The target, a bacterial mannose-6-phosphate isomerase type II C-terminal domain-containing protein: MKFGISDSTAKSIKKPWGSEEWLELNDHYCYKIININSGYRTSLQYHQRKVETLLIKRGEAKVLIGDEWFDMSEGDYFTIHPETQHRILAKTDLELLEVSTPEVDDVIRVEDDSNRPSGKIDSEHR

The starting binder, a nanobody numbered sequentially rather than by an antibody scheme: QLQLVESGGGLVQPGGSLRLSCAASGFTFSYYLMAWVRQPHGKGLEYIAQINGAGSETYYSDSVKGRFTISRDNAKNTLYLQMNSLKPEDTAMYYCAKSYWEGDTLAWYKGQGTQVTVSS

Backbone model:
Amino acid sequence: MKFGISDSTAKSIKKPWGSEEWLELNDHYCYKIININSGYRTSLQYHQRKVETLLIKRGEAKVLIGDEWFDMSEGDYFTIHPETQHRILAKTDLELLEVSTPEVDDVIRVEDDSNRPSGKIDSEHR
Amino acid sequence: QLQLVESGGGLVQPGGSLRLSCAASGFTFSYYLMAWVRQPHGKGLEYIAQINGAGSETYYSDSVKGRFTISRDNAKNTLYLQMNSLKPEDTAMYYCAKSYWEGDTLAWYKGQGTQVTVSS
Repeated sequence: MKFGISDSTAKSIKKPWGSEEWLELNDHYCYKIININSGYRTSLQYHQRKVETLLIKRGEAKVLIGDEWFDMSEGDYFTIHPETQHRILAKTDLELLEVSTPEVDDVIRVEDDSNRPSGKIDSEHR
Repeated sequence: QLQLVESGGGLVQPGGSLRLSCAASGFTFSYYLMAWVRQPHGKGLEYIAQINGAGSETYYSDSVKGRFTISRDNAKNTLYLQMNSLKPEDTAMYYCAKSYWEGDTLAWYKGQGTQVTVSS
């Protein structure tokens, strides 16, 4: 029997968009550190039951919650309730702390990206 | 005011090397995904390499992978492209590009460019 700091190797996922480290998953909650490289966005998605709170530990983001966009930076946080569509755009390299209820596979993707940034080249902005 | 100033282009023989530089100003350089794009004469823009704000993740098109290396020096606000094993097909105007979000679509500002010509 063990208590306190988990001695398991945190589940770590590295991809071109960034990384996730799963610090804890139990019957009550999931806690993650998520890094998103600048210029990437998450899928447009929602959850059927999962509730999650995200805090921006470092960096700047634009966040879609429902139908409204928010500019967010270090120290800002928001909670995503069930059935609320959302998307995170990394304006800079972005580090997020996420605590959620344990339904880790409860993700419905409305628009899914290829894990690569895309965009138009624009030669003039003044 | 945002500026991207490319330099280091020129005439080089096939198999040669060049190092391009891009001096950035008017924004916090380390915040942004940066890229090199090129435009061969009479053709569209070709996306060739990108690097995240921290400089820890890179991506390359298949046409340049293994031959070109993107890097950045955030203390000097400078983006680099090392081009080795140059081929005539690499002849193009080369642009430094800064990312920004237009709505939820990634878009790019590019500089004025520097010409690279690979010819005997």

The site on the target was made mostly of loops, around Asn37 to Arg41, Lys91 to Asp93 and Ile121, beside strands carrying Glu60, Lys62, Trp69, Arg87 and Leu89. All structures and outcomes here were computed, with nothing measured in a lab. Each mutant was made from and compared with the best binder so far, called the reference.

## Mutant 1

Tyr100→Phe/Trp101→Tyr gave a large predicted loss. Binder Tyr100 had hydrogen-bonded to target Asp122, while Trp101 had nestled against target Gly39 to Arg41 and Leu89 to Lys91, bonding to the Ala90 backbone. Phenylalanine lacks the hydroxyl and tyrosine is smaller than tryptophan, so either change could have mattered. The mutant could not be placed reliably on the target.

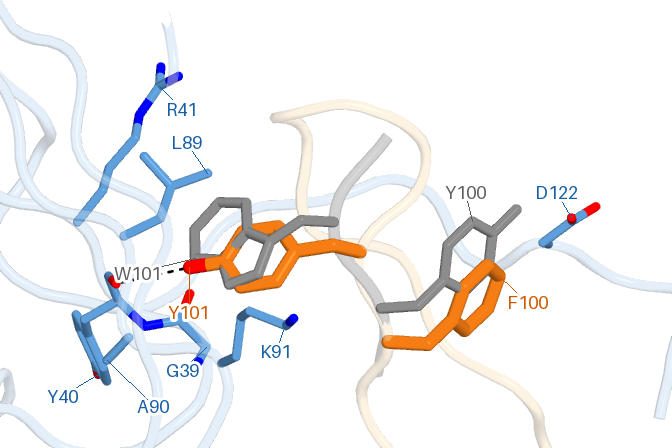
Trp101→Tyr and Tyr100→Phe near target Tyr40, Ala90 and Asp122, with old side chains gray, new ones orange and target residues blue. Here and below, any dashes link polar atoms that lie close in one sampled model; only those that persist from model to model count as bonds in the text.

## Mutant 2

Trp101→Lys/Asp104→Trp was predicted to bind far worse. Binder Asp104 had formed salt bridges with target Arg41 and Arg87, which a neutral tryptophan cannot do, and lysine offered no flat ring to replace Trp101. No dependable binding mode emerged, and the two effects could not be separated.

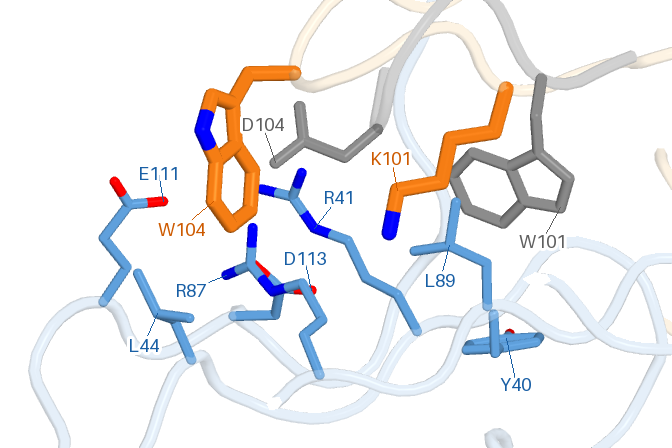
Asp104→Trp and Trp101→Lys laid onto the reference pose, with target Tyr40, Arg41, Arg87 and Leu89.

## Mutant 3

Ala54→Ser/Glu57→Asn was computed to be favorable. Ser54 kept the backbone hydrogen bond to target Asp93 and added one through its hydroxyl. Asn57 settled against target Asn37, which the glutamate had only grazed. Either change may have outweighed the contacts lost with target Arg116, Pro117 and His125. This mutant became the reference.

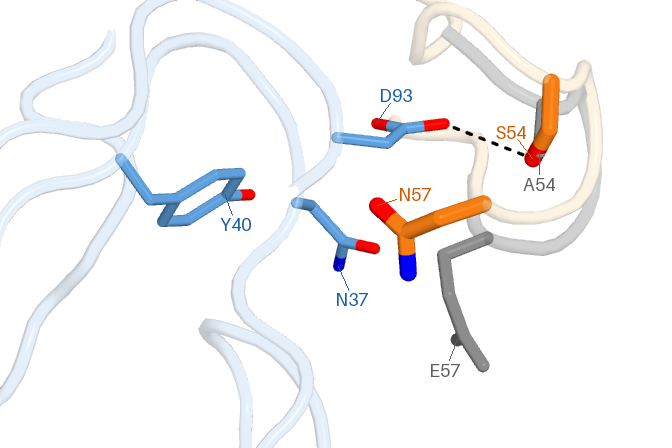
Glu57→Asn and Ala54→Ser with target Asn37, Tyr40 and Asp93.

## Mutant 4

With Tyr31→Gly, computed binding went up. The tyrosine had leaned on target Thr92, whereas glycine made a backbone-to-backbone hydrogen bond with target Asp93. The binder shifted: its Tyr32 met target Lys91 and Thr92, and its Gly103 backbone bonded to target Lys62, although Gln50 lost a bond to target Tyr40. Removing the ring probably let the main chain approach more closely. Gly31 was carried forward.

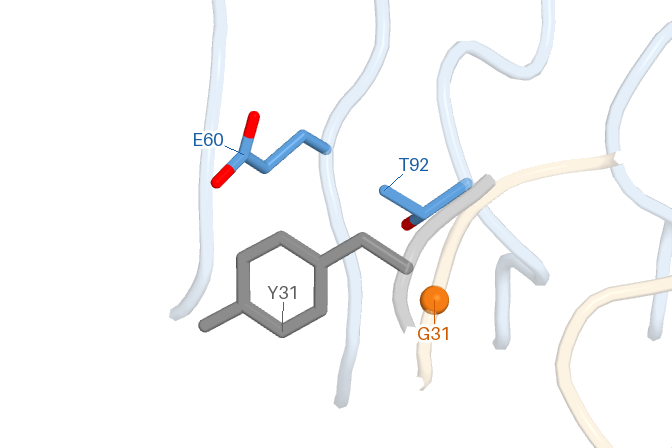
Tyr31→Gly beside target Glu60 and Thr92.

## Mutant 5

Computed binding fell steeply with Leu33→Phe/Trp101→Ser. Leu33 had rested against target Ser38, and Trp101 had covered a surface much too broad for serine. The mutant had no trustworthy placement. Every mutant lacking Trp101 had now fared badly, suggesting an anchoring role, though each carried a second mutation.

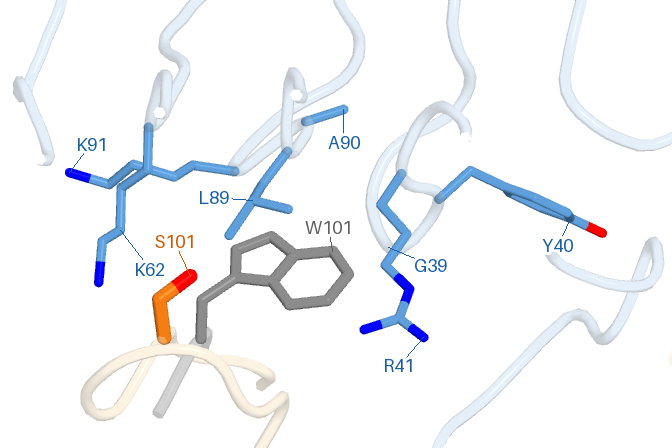
Trp101→Ser laid onto the reference pose, with target Gly39 to Arg41 and Leu89 to Lys91.

## Mutant 6

Ser54→Lys/Asp104→Arg was computed to be strongly unfavorable. Arg104 gained a salt bridge with target Glu111, but gave up those with target Arg41 and Arg87 and put a positive charge beside the latter. Lys54 kept only the backbone bond to target Asp93, and the Gly103 bond to target Lys62 disappeared. The charge reversal was the likeliest cause, although it was not tested alone.

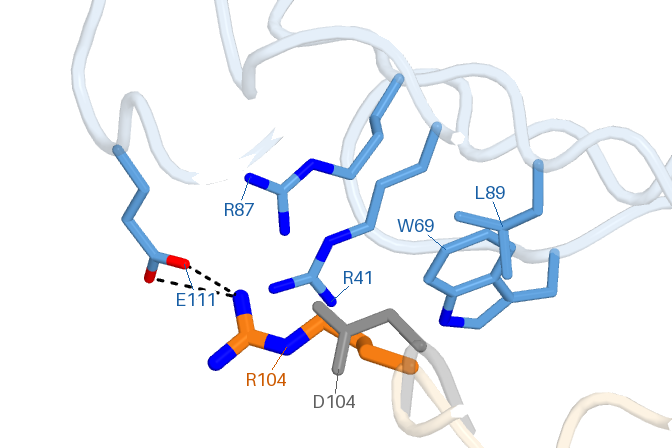
Asp104→Arg among target Arg41, Trp69, Arg87, Leu89 and Glu111.

## Mutant 7

Asn57→Pro/Ser99→Gly brought a predicted loss. Position 57 made only glancing contact before and after, and position 99 had no lasting partner. The binder nevertheless moved, and its Asn52 traded hydrogen bonds to target Asn37 and Asp93 for bonds to target Ser38. Proline restricts a backbone and glycine loosens it, so altered loop shape was a plausible cause.

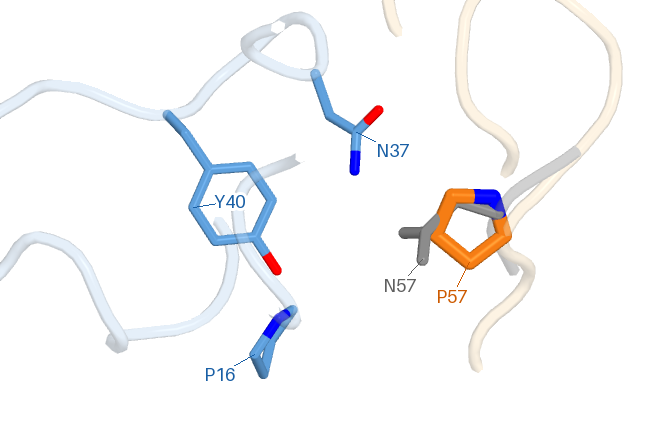
Asn57→Pro near target Pro16, Asn37 and Tyr40.

## Mutant 8

Ser30→Lys/Ala107→Ser left computed binding about level. Neither position engaged the target consistently with either side chain, and binder Gln50 lost its contact with target Pro117 at no evident cost. The reference stayed as it was.

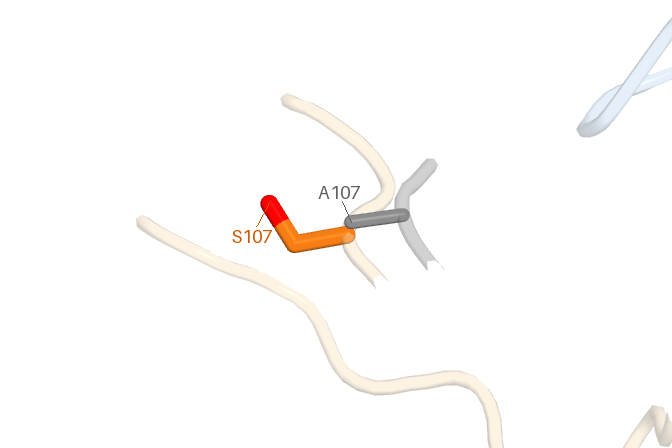
Ala107→Ser, with no target residue near enough to draw.

## Mutant 9

A large predicted loss followed Gly31→Asn/Gly103→Phe. Asn31 touched target Thr92 but lacked the backbone bond to target Asp93, and Phe103 merely brushed target Lys62 and Leu89 instead of bonding to the lysine. Binder Tyr32 also lost its packing, and Gly53 its bond to target Asp93. One or both glycines probably allowed an approach that larger residues obstructed.

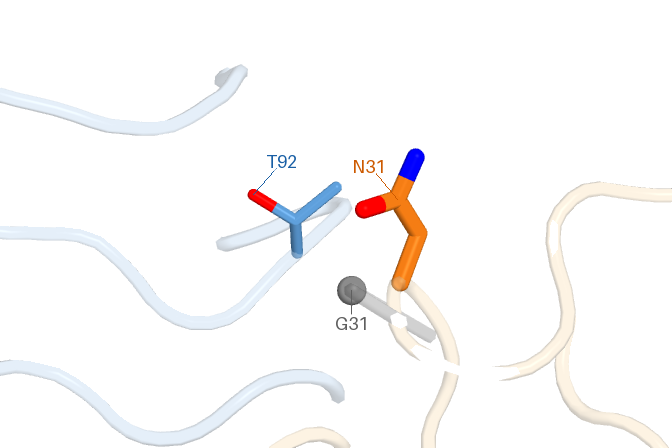
Gly31→Asn next to target Thr92.

## Mutant 10

Tyr32→Glu/Tyr109→Glu was predicted to bind worse. Tyr32 had hydrogen-bonded to target Glu60 and lain against target Lys91 and Thr92. Glutamate lost that bond and kept only faint contact. Position 109 went from no stable contact to a slight one with target His125, making position 32 the likelier source of the loss.

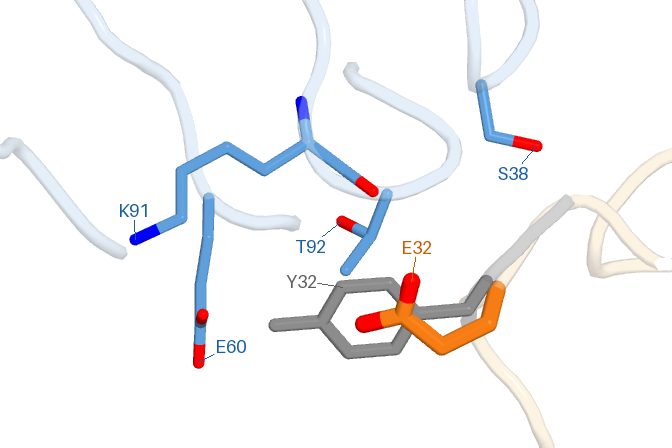
Tyr32→Glu with target Ser38, Glu60, Lys91 and Thr92.

## Mutant 11

Tyr32→Asn alone lowered computed binding. Asparagine likewise missed target Glu60 and scarcely reached target Lys91 and Thr92, while binder Ser54 lost its side-chain bond to target Asp93. Since a neutral replacement also fell short, the position seemed to need tyrosine's reach and ring, beyond simply avoiding negative charge.

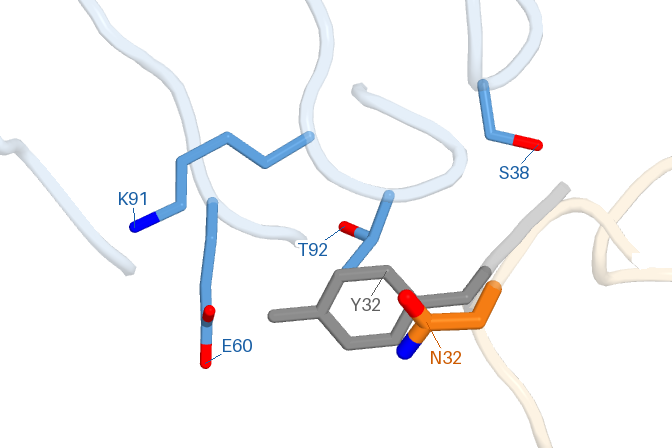
Tyr32→Asn with target Ser38, Glu60, Lys91 and Thr92.

## Mutant 12

Asn52→Lys/Trp108→Gln was computed to be highly unfavorable. Asn52 had bonded to target Asn37 and Asp93, and Trp108 had made a hydrophobic contact with target Ile121. Lysine may have been too long or glutamine too polar, but without a reliable model of the complex the cause stayed open.

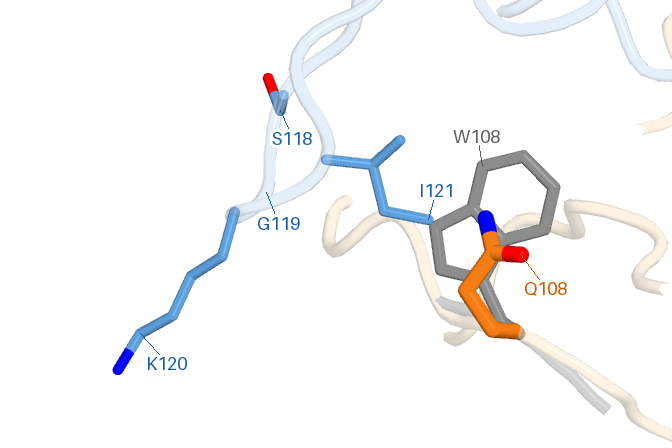
Trp108→Gln beside target Ser118 to Ile121.

## Mutant 13

Asn52→His/Gly55→Glu produced a predicted gain. In place of asparagine's bonds to target Asn37 and Asp93, His52 set its ring against target Asn37 and Tyr40 and bonded to both backbone and side chain of target Ser38. Ser54 lost its hydroxyl bond to target Asp93. Position 55 made no regular contact, so histidine's mix of packing and bonding probably mattered more, though it was not isolated. Both mutations entered the reference.

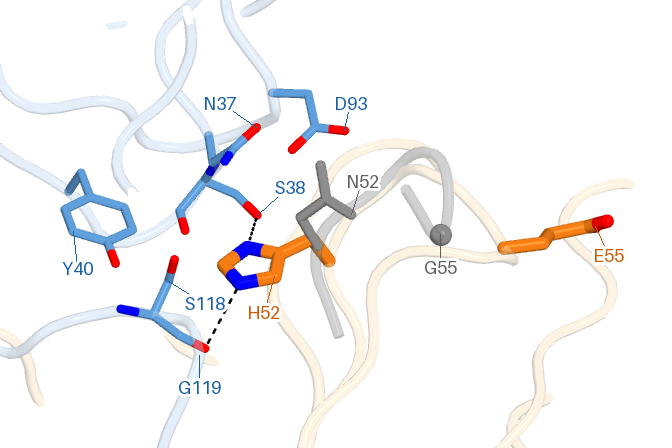
Asn52→His and Gly55→Glu with target Asn37, Ser38, Tyr40 and Asp93.

## Mutant 14

Computed binding went down with Tyr32→His/Gln50→Tyr. His32 still met target Thr92 but lost target Glu60 and Lys91, while position 50 moved its contact from target Ile121 to Pro117. New contacts elsewhere, including an Asn57 bond to target Asn37, did not compensate. The result again fitted a preference for tyrosine at 32, though Tyr50 may have contributed.

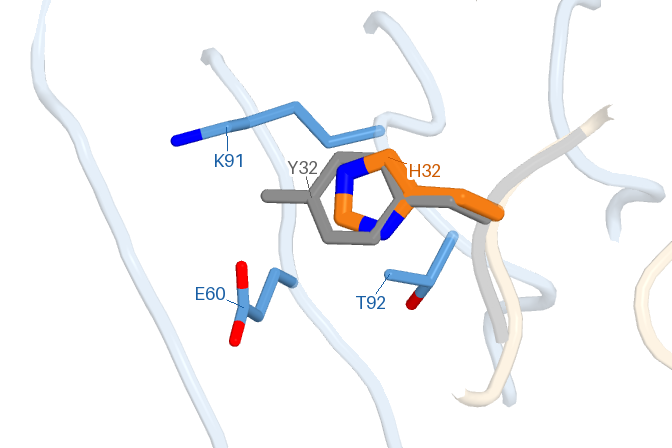
Tyr32→His near target Glu60, Lys91 and Thr92.

## Mutant 15

Ser56→Asp/Ala107→Ser was predicted to bind about as well as the reference. Neither the old nor the new residues held a contact with the target, which probably explained why added charge and polarity mattered little. The mutations were not kept.

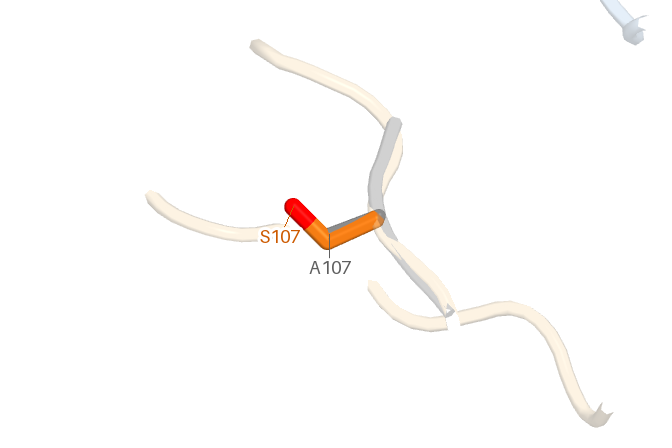
Ala107→Ser, with no target residue within drawing range.

## Mutant 16

Leu33→Val/Tyr59→Ile was predicted to bind much worse. Val33 preserved leucine's backbone bond and packing with target Ser38. Tyr59 had lain against target Lys120, whereas Ile59 only skimmed target Tyr40 and Pro117. Binder His52 also parted from target Asn37, and Gly53 from target Asp93. The smaller, β-branched residues may have supported that binder loop poorly, but the contacts did not fully explain so large a loss.

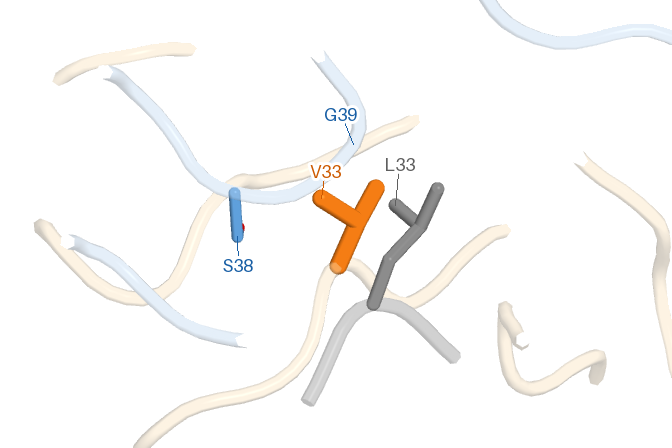
Leu33→Val beside target Ser38 and Gly39.

## The final design

Mutant 13 was the best overall, carrying Tyr31→Gly/Asn52→His/Ala54→Ser/Gly55→Glu/Glu57→Asn. It was predicted to bind far better than the starting binder, with moderate confidence in the modelled interface.

Its sequence: QLQLVESGGGLVQPGGSLRLSCAASGFTFSGYLMAWVRQPHGKGLEYIAQIHGSESNTYYSDSVKGRFTISRDNAKNTLYLQMNSLKPEDTAMYYCAKSYWEGDTLAWYKGQGTQVTVSS

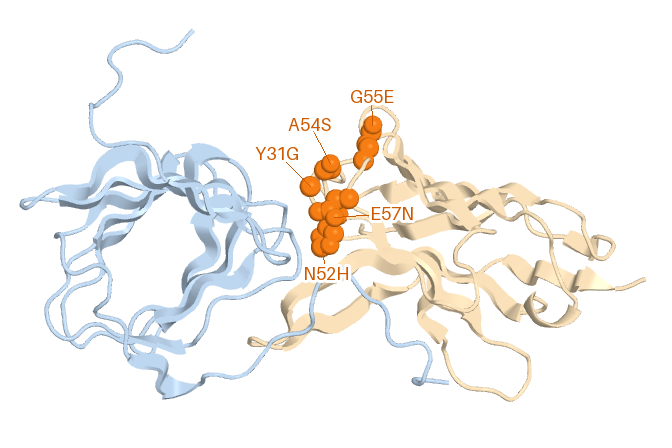
The whole final complex, with the target pale blue, the binder pale orange and side chains that differ from the start as orange spheres.

The predictions favored a broad aromatic side chain at binder position 101, where tryptophan spanned the target segments around Tyr40 and Ala90, and an aspartate at 104 facing target Arg41 and Arg87. They also favored histidine at 52 against target Asn37, Ser38 and Tyr40, and keeping Leu33, Tyr59 and Gly103. These preferences all came from paired mutations. The cleanest evidence supported glycine at 31, whose backbone bonded to target Asp93, and tyrosine at 32, which reached target Glu60, Lys91 and Thr92.

Positions 30, 56 and 107 tolerated the polar substitutions tried, without predicted benefit. The changes the predictions argued against were smaller residues at 32 or 101, positive charge at 104, bulk in place of Gly31 and Gly103, and backbone changes such as proline at 57 paired with glycine at 99.